# Editing a minibinder against a Photobacterium lipoprotein

The target is a lipoprotein from Photobacterium, or possibly one domain of it.

Target sequence: MALIIGCSDVVNEHYDNYTDAVQAGLFERGWLPGILPDSATEIHASNQLDKNTAEGYFHLPEQALTEFISRLTPVADQAASDASPQTSNNGKSFQYFINNDIWTFTIYDNGNVSYTLKQTDTSNNK

The site spans helices, strands and loops. It mixes acidic residues (Asp9, Glu28, Asp50, Asp101) with hydrophobic ones (Val11, Trp31, Leu49) and polar amides (Asn52, Gln119). Facing it is a 66-residue minibinder, which makes contact mainly through its second and third helices.

Starting binder: NSMSMEEFLEKLEAFKNGSPEEREILRKQLAPSARNVMRDVKQGKAEHLSDEEKEEALELIKEVLQ

This is the structural model for those sequences.
Amino acid sequence: MALIIGCSDVVNEHYDNYTDAVQAGLFERGWLPGILPDSATEIHASNQLDKNTAEGYFHLPEQALTEFISRLTPVADQAASDASPQTSNNGKSFQYFINNDIWTFTIYDNGNVSYTLKQTDTSNNK
Amino acid sequence: NSMSMEEFLEKLEAFKNGSPEEREILRKQLAPSARNVMRDVKQGKAEHLSDEEKEEALELIKEVLQ
């Protein structure tokens, strides 16, 4: 029975709103960053415990988008966006770096946001 | 605020053996460091642990993160 490996190590969580996610400890466990606007709704998180990674999505009202984007760094690899969109719903990518975490957000005009979380290989804090 | 590997593993042992109430308290104390400790254990930084102990620690850390 060598097959107890890992397949159940993905945890999916869904919260109607930011307050519910906070109360469930999603942010405390590090599966969403504290810079998320408190107006976020329909928060879906898929956390890969074995890989120490996550992905998910949520919705922001129009009024929150400019402020949220202001907390992020545009991704340089988006330079080809001029060549890009077959549809108007191609998202724009941004990153947020904190401690050993790299958050990547893709933000769409309709307020939908998808994200991934990875860790850096090495901490360089001094 | 960062918790050392040694302190984390001591609290993780207490979490393993704790009552439901104790486990909840310890989960909150462990959760902020849990992802970093998981990474360090997988990278071999818990050298004093046997392979069996490492696997058990990783399973407990996943419980903390759930």

Every structure and effect described here is computed, by comparing predicted interfaces, and none is measured. Each step edits the best design so far and is judged against it.

## Step 1: P32K, K42Q and K62Y

On the binder's second helix, Pro32 grazes the target's Glu28, and Lys42 hydrogen-bonds to the backbone of Asp50. On the third, Lys62 forms salt bridges with the target's Asp9 and Asp50 and rests against Leu49.

For this variant, the interface is predicted to bind worse, and the binder has no reliable placement. Tyrosine cannot replace the charge of Lys62, a plausible cost, though any of the edits could contribute.

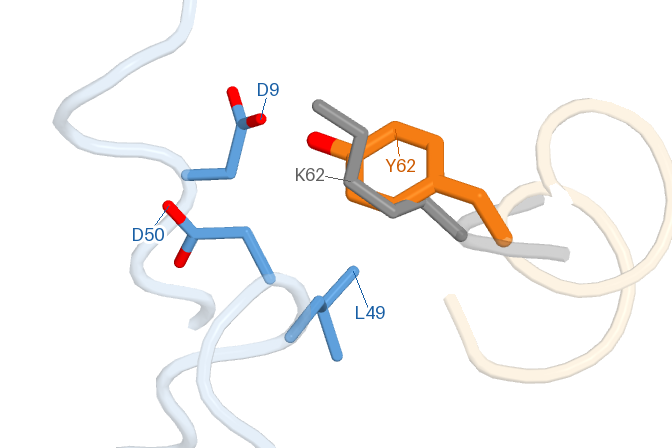
K62Y beside Asp9, Leu49 and Asp50, with the old side chain in gray, the new one in orange and target residues in blue. Only one of the repeated predictions is pictured each time, with dashes for its possible hydrogen bonds; the text follows the consensus of the predictions, so the two can differ.

## Step 2: R35K

The binder's Arg35, on the second helix, lies against the target's Trp31 and Asn52. It hydrogen-bonds to Asn52 and the Gly30 backbone, and forms a salt bridge with Asp101.

The predicted verdict on R35K is reduced binding, with the docking left uncertain. Lysine keeps the charge, so charge alone seems insufficient. Arginine's longer reach and flat guanidinium group probably let it serve several partners at once.

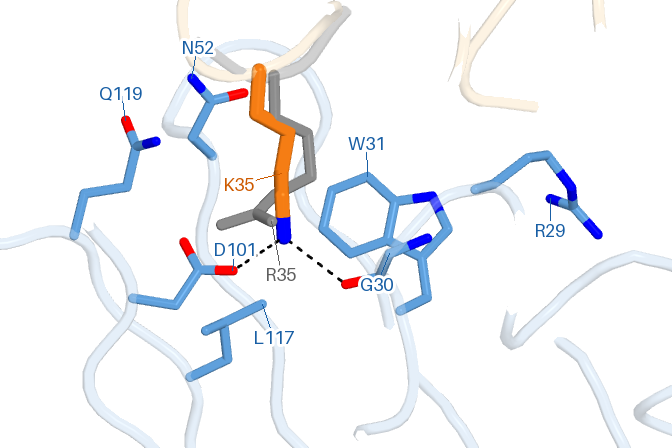
R35K among the target's Gly30, Trp31, Asn52 and Asp101.

## Step 3: P32L, R39L and K42Y

These edits all fall on the binder's second helix. Pro32 brushes the target's Glu28, Arg39 lies against Gln119 and Asp121, and Lys42 bonds to the Asp50 backbone.

Introduce them together and what you get is a large predicted decline in binding. No convincing complex emerges. Trading positive charges for greasier side chains may suit this acidic, polar surface poorly, but the individual effects cannot be separated.

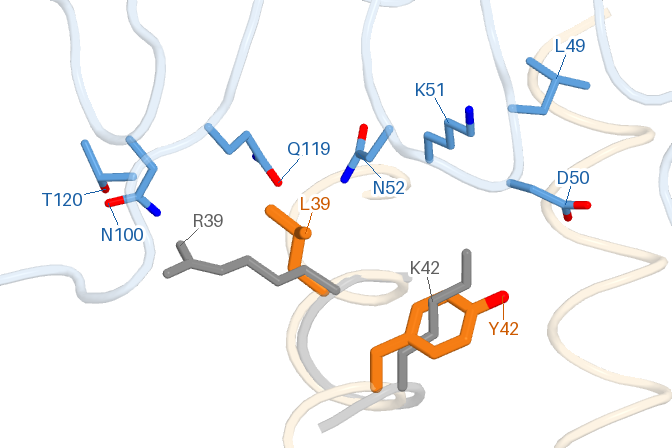
R39L and K42Y, overlaid on the earlier design's pose, near the target's Asp50, Asn52 and Gln119.

## Step 4: N36D

The binder's Asn36, also on the second helix, makes only glancing contact with the target's Asn100 and Gln119.

The N36D variant is predicted to bind about the same, and the edit is not kept. Asp36 still skims Asn100. A similarly sized side chain with so little contact probably has little to gain or lose.

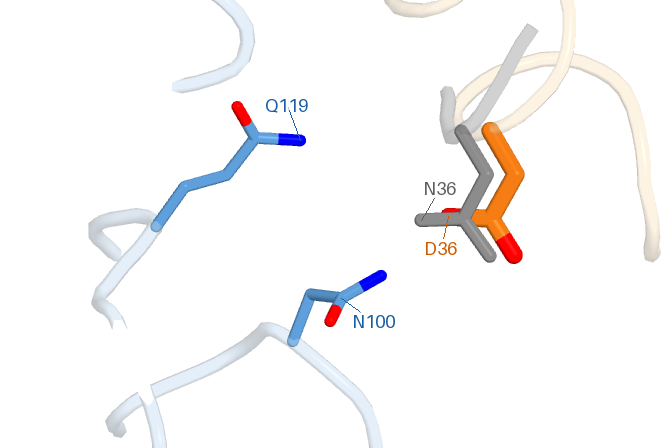
N36D next to the target's Asn100 and Gln119.

## Step 5: K28V, R35H and L65R

The binder's Lys28 leans on the target's Glu28, while Arg35 links Gly30, Trp31, Asn52 and Asp101. Leu65, on the third helix, sits against the target's Trp31 and hydrogen-bonds through its backbone to Arg29 and Trp31.

The computed verdict is reduced binding, and the binder's position becomes unclear. Shortening residue 35 could be costly, as could putting a charge where leucine covers an aromatic ring. This step cannot tell them apart from each other or from K28V.

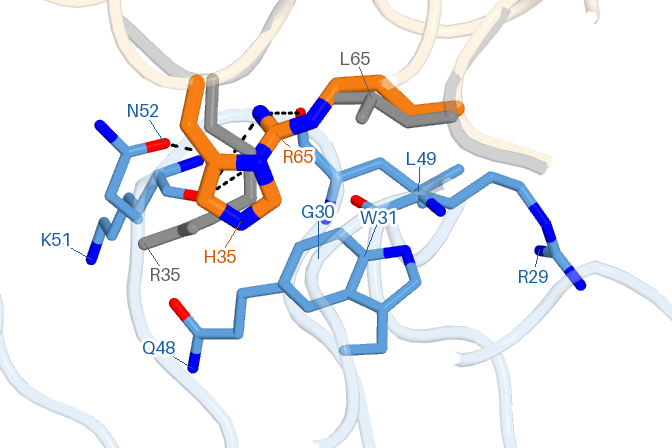
R35H and L65R near the target's Arg29, Trp31, Leu49 and Asn52.

## Step 6: A31N

Ala31, on the binder's second helix, lightly touches the target's Glu28 and Arg29.

Introduce A31N and the prediction is a decline in binding, without a dependable pose. Such light contacts do not explain the loss. Asparagine may be too large for the gap, or its lower helix propensity may matter.

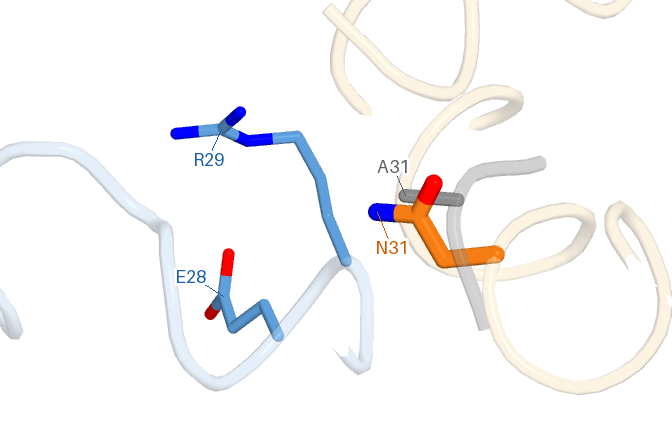
A31N facing the target's Glu28 and Arg29.

## Step 7: Q66W

Gln66, the binder's C-terminal residue, lies just past the third helix and rests on the target's Leu49.

With Q66W, the interface is predicted to bind worse, and no clear binding arrangement is found. Although Leu49 is hydrophobic, a rigid indole ring may fit awkwardly among the polar and charged groups nearby.

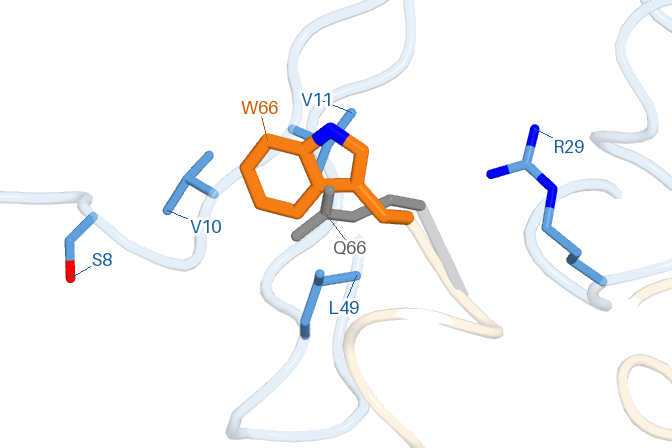
Q66W near the target's Ser8, Val11, Arg29 and Leu49.

## Step 8: K42A

The binder's Lys42 reaches from the second helix to hydrogen-bond with the backbone of the target's Asp50.

The predicted verdict on K42A is essentially unchanged binding, and lysine stays. Ala42 makes no lasting contact, so the bond appears dispensable, perhaps because water competes well for it. This also makes its loss a weak explanation for steps 1 and 3.

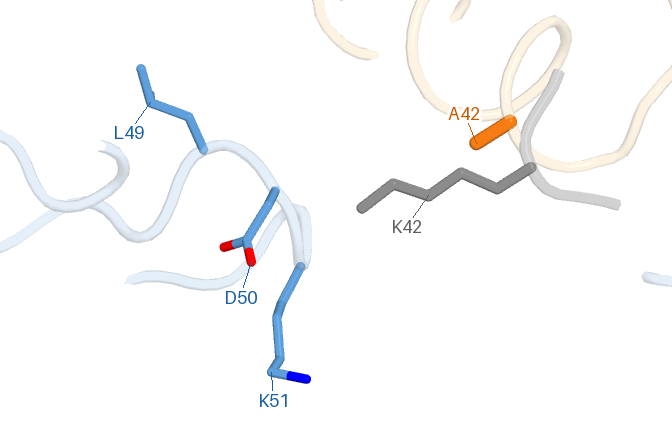
K42A beside the target's Leu49, Asp50 and Lys51.

## Step 9: R35M, R39H and K62L

The binder's Arg35 pairs with the target's Asp101, Arg39 lies against Gln119 and Asp121, and Lys62 bridges to Asp9 and Asp50.

Introduce these edits and you get a steep fall in predicted binding. The binder cannot be placed with confidence. Methionine and leucine form no salt bridges, and stripping so much positive charge from opposite an acidic site is a likely cause, though no single edit can be blamed.

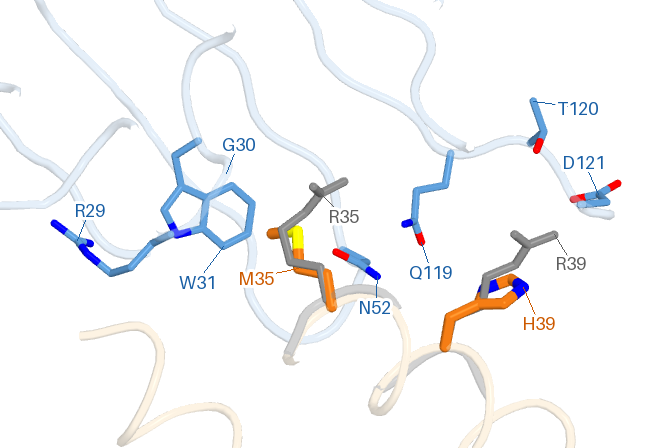
R35M and R39H, overlaid on the earlier design's pose, near the target's Trp31, Asn52, Gln119 and Asp121.

## Step 10: Q66R

This edit returns to the binder's terminal Gln66, which touches the target's Leu49.

The Q66R variant is predicted to bind better, and it becomes the best design so far. Arg66 keeps the Leu49 contact, reaches the target's Val11 and hydrogen-bonds through its backbone to Arg29. Unlike tryptophan, arginine is long and flexible, which probably lets it lie along hydrophobic residues while its charged tip stays in polar surroundings.

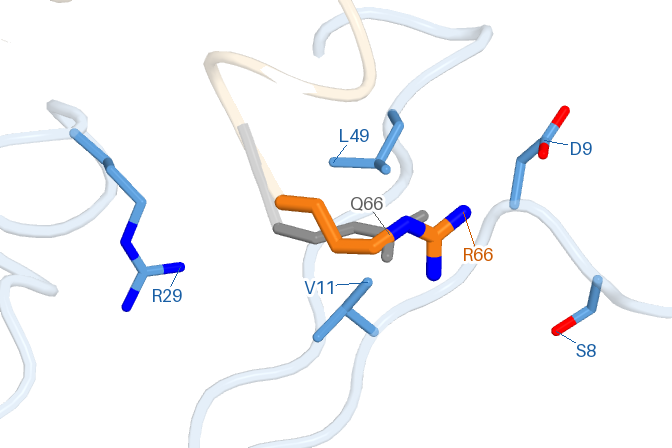
Q66R among the target's Asp9, Val11, Arg29 and Leu49.

## Step 11: M38Q, Q43E and R66Q

On the binder's second helix, Met38 rests against the target's Leu49, and Gln43 has no regular partner. Arg66, here changed back to glutamine, contacts Val11, Leu49 and Arg29.

The computed verdict is reduced binding. Gln38 hydrogen-bonds to the target's Asn52 and the Leu49 backbone, Glu43 bonds to Thr122, and Arg35 regains a bond to the Gly30 backbone. However, Glu43 sits near the like-charged Asp121, Gln66 no longer reaches Val11, and methionine's packing on Leu49 is gone. Together, these costs seem to outweigh the added hydrogen bonds.

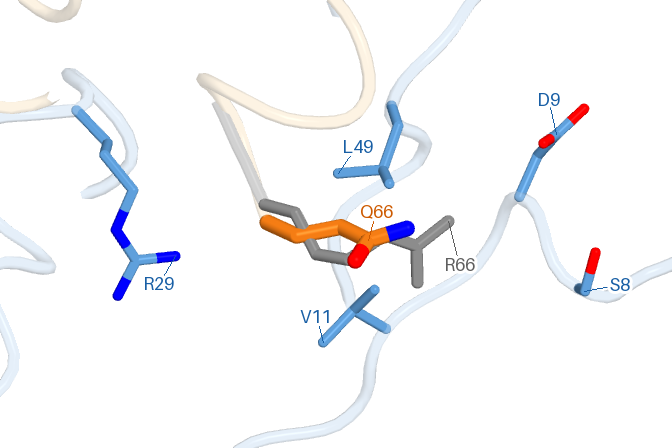
R66Q near the target's Asp9, Val11, Arg29 and Leu49.

## Step 12: R35L, K42L and K45E

In the best design so far, Arg35 lies against the target's Trp31, Asn52 and Leu117 and pairs with Asp101. The binder's Lys42 bonds to the Asp50 backbone, and Lys45, in a loop, just brushes the target's Ser123.

Introduce this set and what you get is a large predicted drop in binding, with no trustworthy pose. Losing Arg35 is the leading suspect given step 2, but the whole binder also becomes more negative against an acidic site.

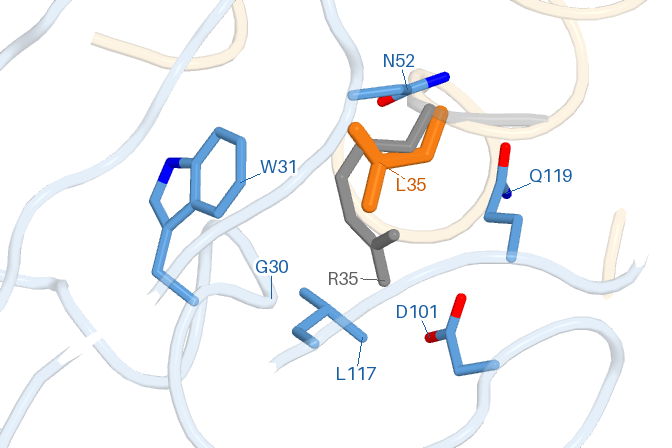
R35L, overlaid on the earlier design's pose, among the target's Trp31, Asn52, Asp101 and Leu117.

## Step 13: R35Q, K42A and K45M

The same binder positions change again: Arg35 by the target's Trp31 and Asp101, Lys42 by Asp50, and Lys45 by Ser123.

This variant is predicted to bind far worse, and its docking is unresolved. K42A alone made little difference earlier and Lys45 has scant contact, so suspicion falls on R35Q. Glutamine can hydrogen-bond, but it lacks arginine's length and charge.

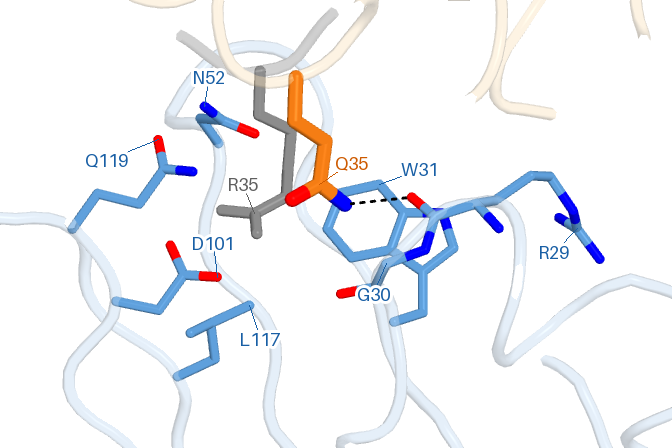
R35Q among the target's Gly30, Trp31, Asn52 and Asp101.

## Step 14: R35H

Here the only edit is to the binder's Arg35, with its packing on the target's Trp31, Asn52 and Leu117 and its salt bridge to Asp101.

The predicted verdict on R35H is sharply reduced binding, with no well-defined complex. Histidine is flat but short and mostly neutral, so it probably cannot span the same partners. Together with R35K, this suggests the position needs both arginine's shape and its charge.

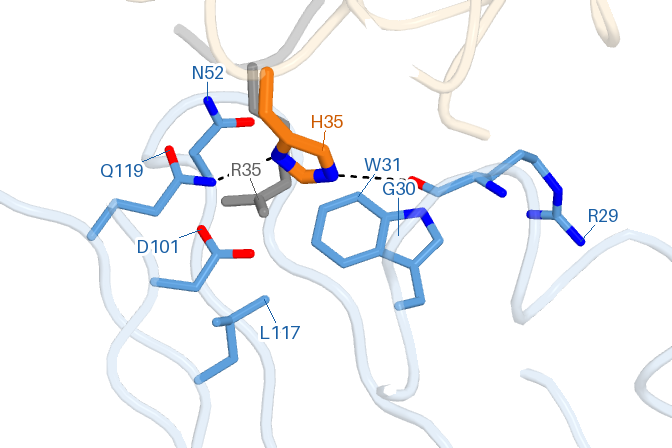
R35H with the target's Trp31, Asn52, Asp101 and Leu117.

## Step 15: L65Y

Leu65, at the end of the binder's third helix, sits against the target's Trp31 and makes a backbone hydrogen bond to it.

Introduce L65Y and the model gives a large decline in binding, unable to settle on a placement. Tyrosine is bulkier and carries a hydroxyl, so it may crowd Trp31 and displace the bonded backbone.

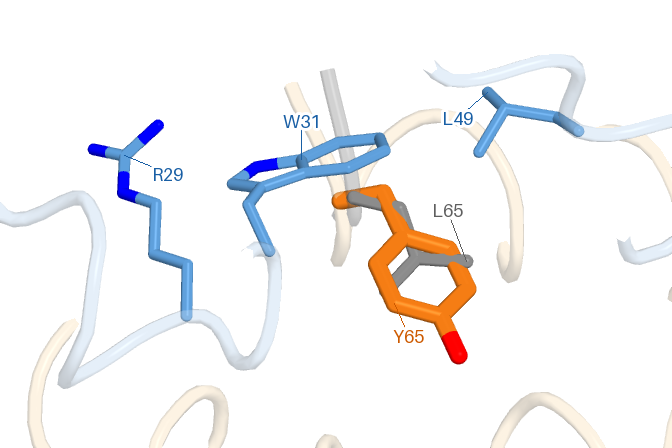
L65Y beside the target's Arg29, Trp31 and Leu49.

## Step 16: R27K, K28H and R39Q

On the binder's second helix, Arg27 has no steady partner, Lys28 leans on the target's Glu28, and Arg39 now hydrogen-bonds to the Thr120 backbone.

For this variant, the interface is predicted to bind far better, and all three edits are kept. Lys27 remains out of contact. His28 hydrogen-bonds to the target's Glu28 while still packing against it, and Gln39 bonds to Asn52 and rests on Gln119.

Elsewhere, the binder's Pro32 settles against Glu28, Arg35 bonds to the Gly30 backbone again, and Arg66 gains a salt bridge with Asp9. Shorter polar side chains may let the helix seat more closely, though the credit belongs to the edits as a set.

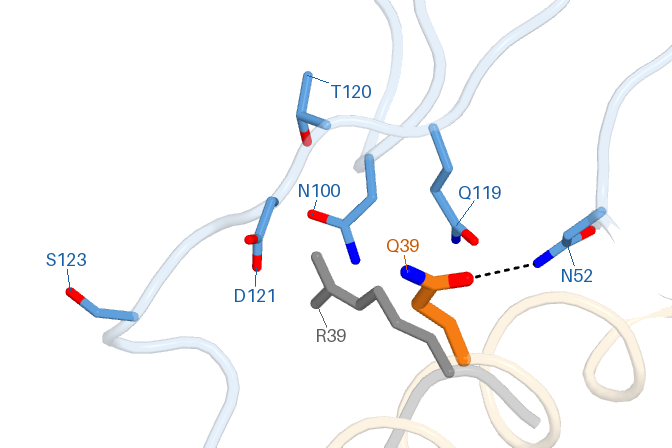
R39Q near the target's Asn52, Gln119, Thr120 and Asp121.

## The resulting design

The best design overall carries Q66R from step 10 and R27K, K28H and R39Q from step 16. Its interface is modelled with confidence, and it is predicted to bind far better than the start.

Final binder: NSMSMEEFLEKLEAFKNGSPEEREILKHQLAPSARNVMQDVKQGKAEHLSDEEKEEALELIKEVLR

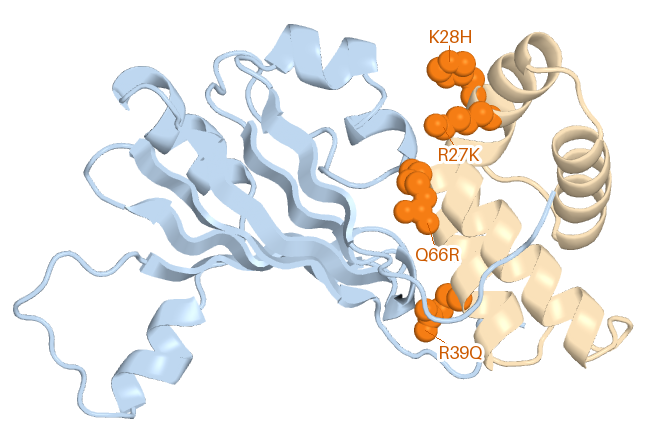
The final complex, with the target in pale blue, the binder in pale orange and side chains that differ from the start as orange spheres.

## What this target wants from a binder

The predictions favor arginine at binder position 35, packed against the target's Trp31 and Asn52 and paired with Asp101. Every variant replacing it fares worse, even with lysine. At the binder's C-terminal end, they favor leucine at 65 against Trp31 and arginine at 66 along Val11 and Leu49. Lys62 pairs with Asp9 and Asp50 and looks worth keeping, although it is never changed alone.

Along the second helix, the predictions favor a small residue at 31 and, as part of a combined change, histidine at 28 and glutamine at 39 to hydrogen-bond with the target's Glu28 and Asn52. Positions 36 and 42 tolerate the single edits tried.

They disfavor bulky aromatics at 65 and 66 and, less certainly, an acid near the target's Asp121 or wholesale removal of positive charge. Here, well-placed charges and side chains that fit appear to matter more than extra bulk or extra hydrogen bonds.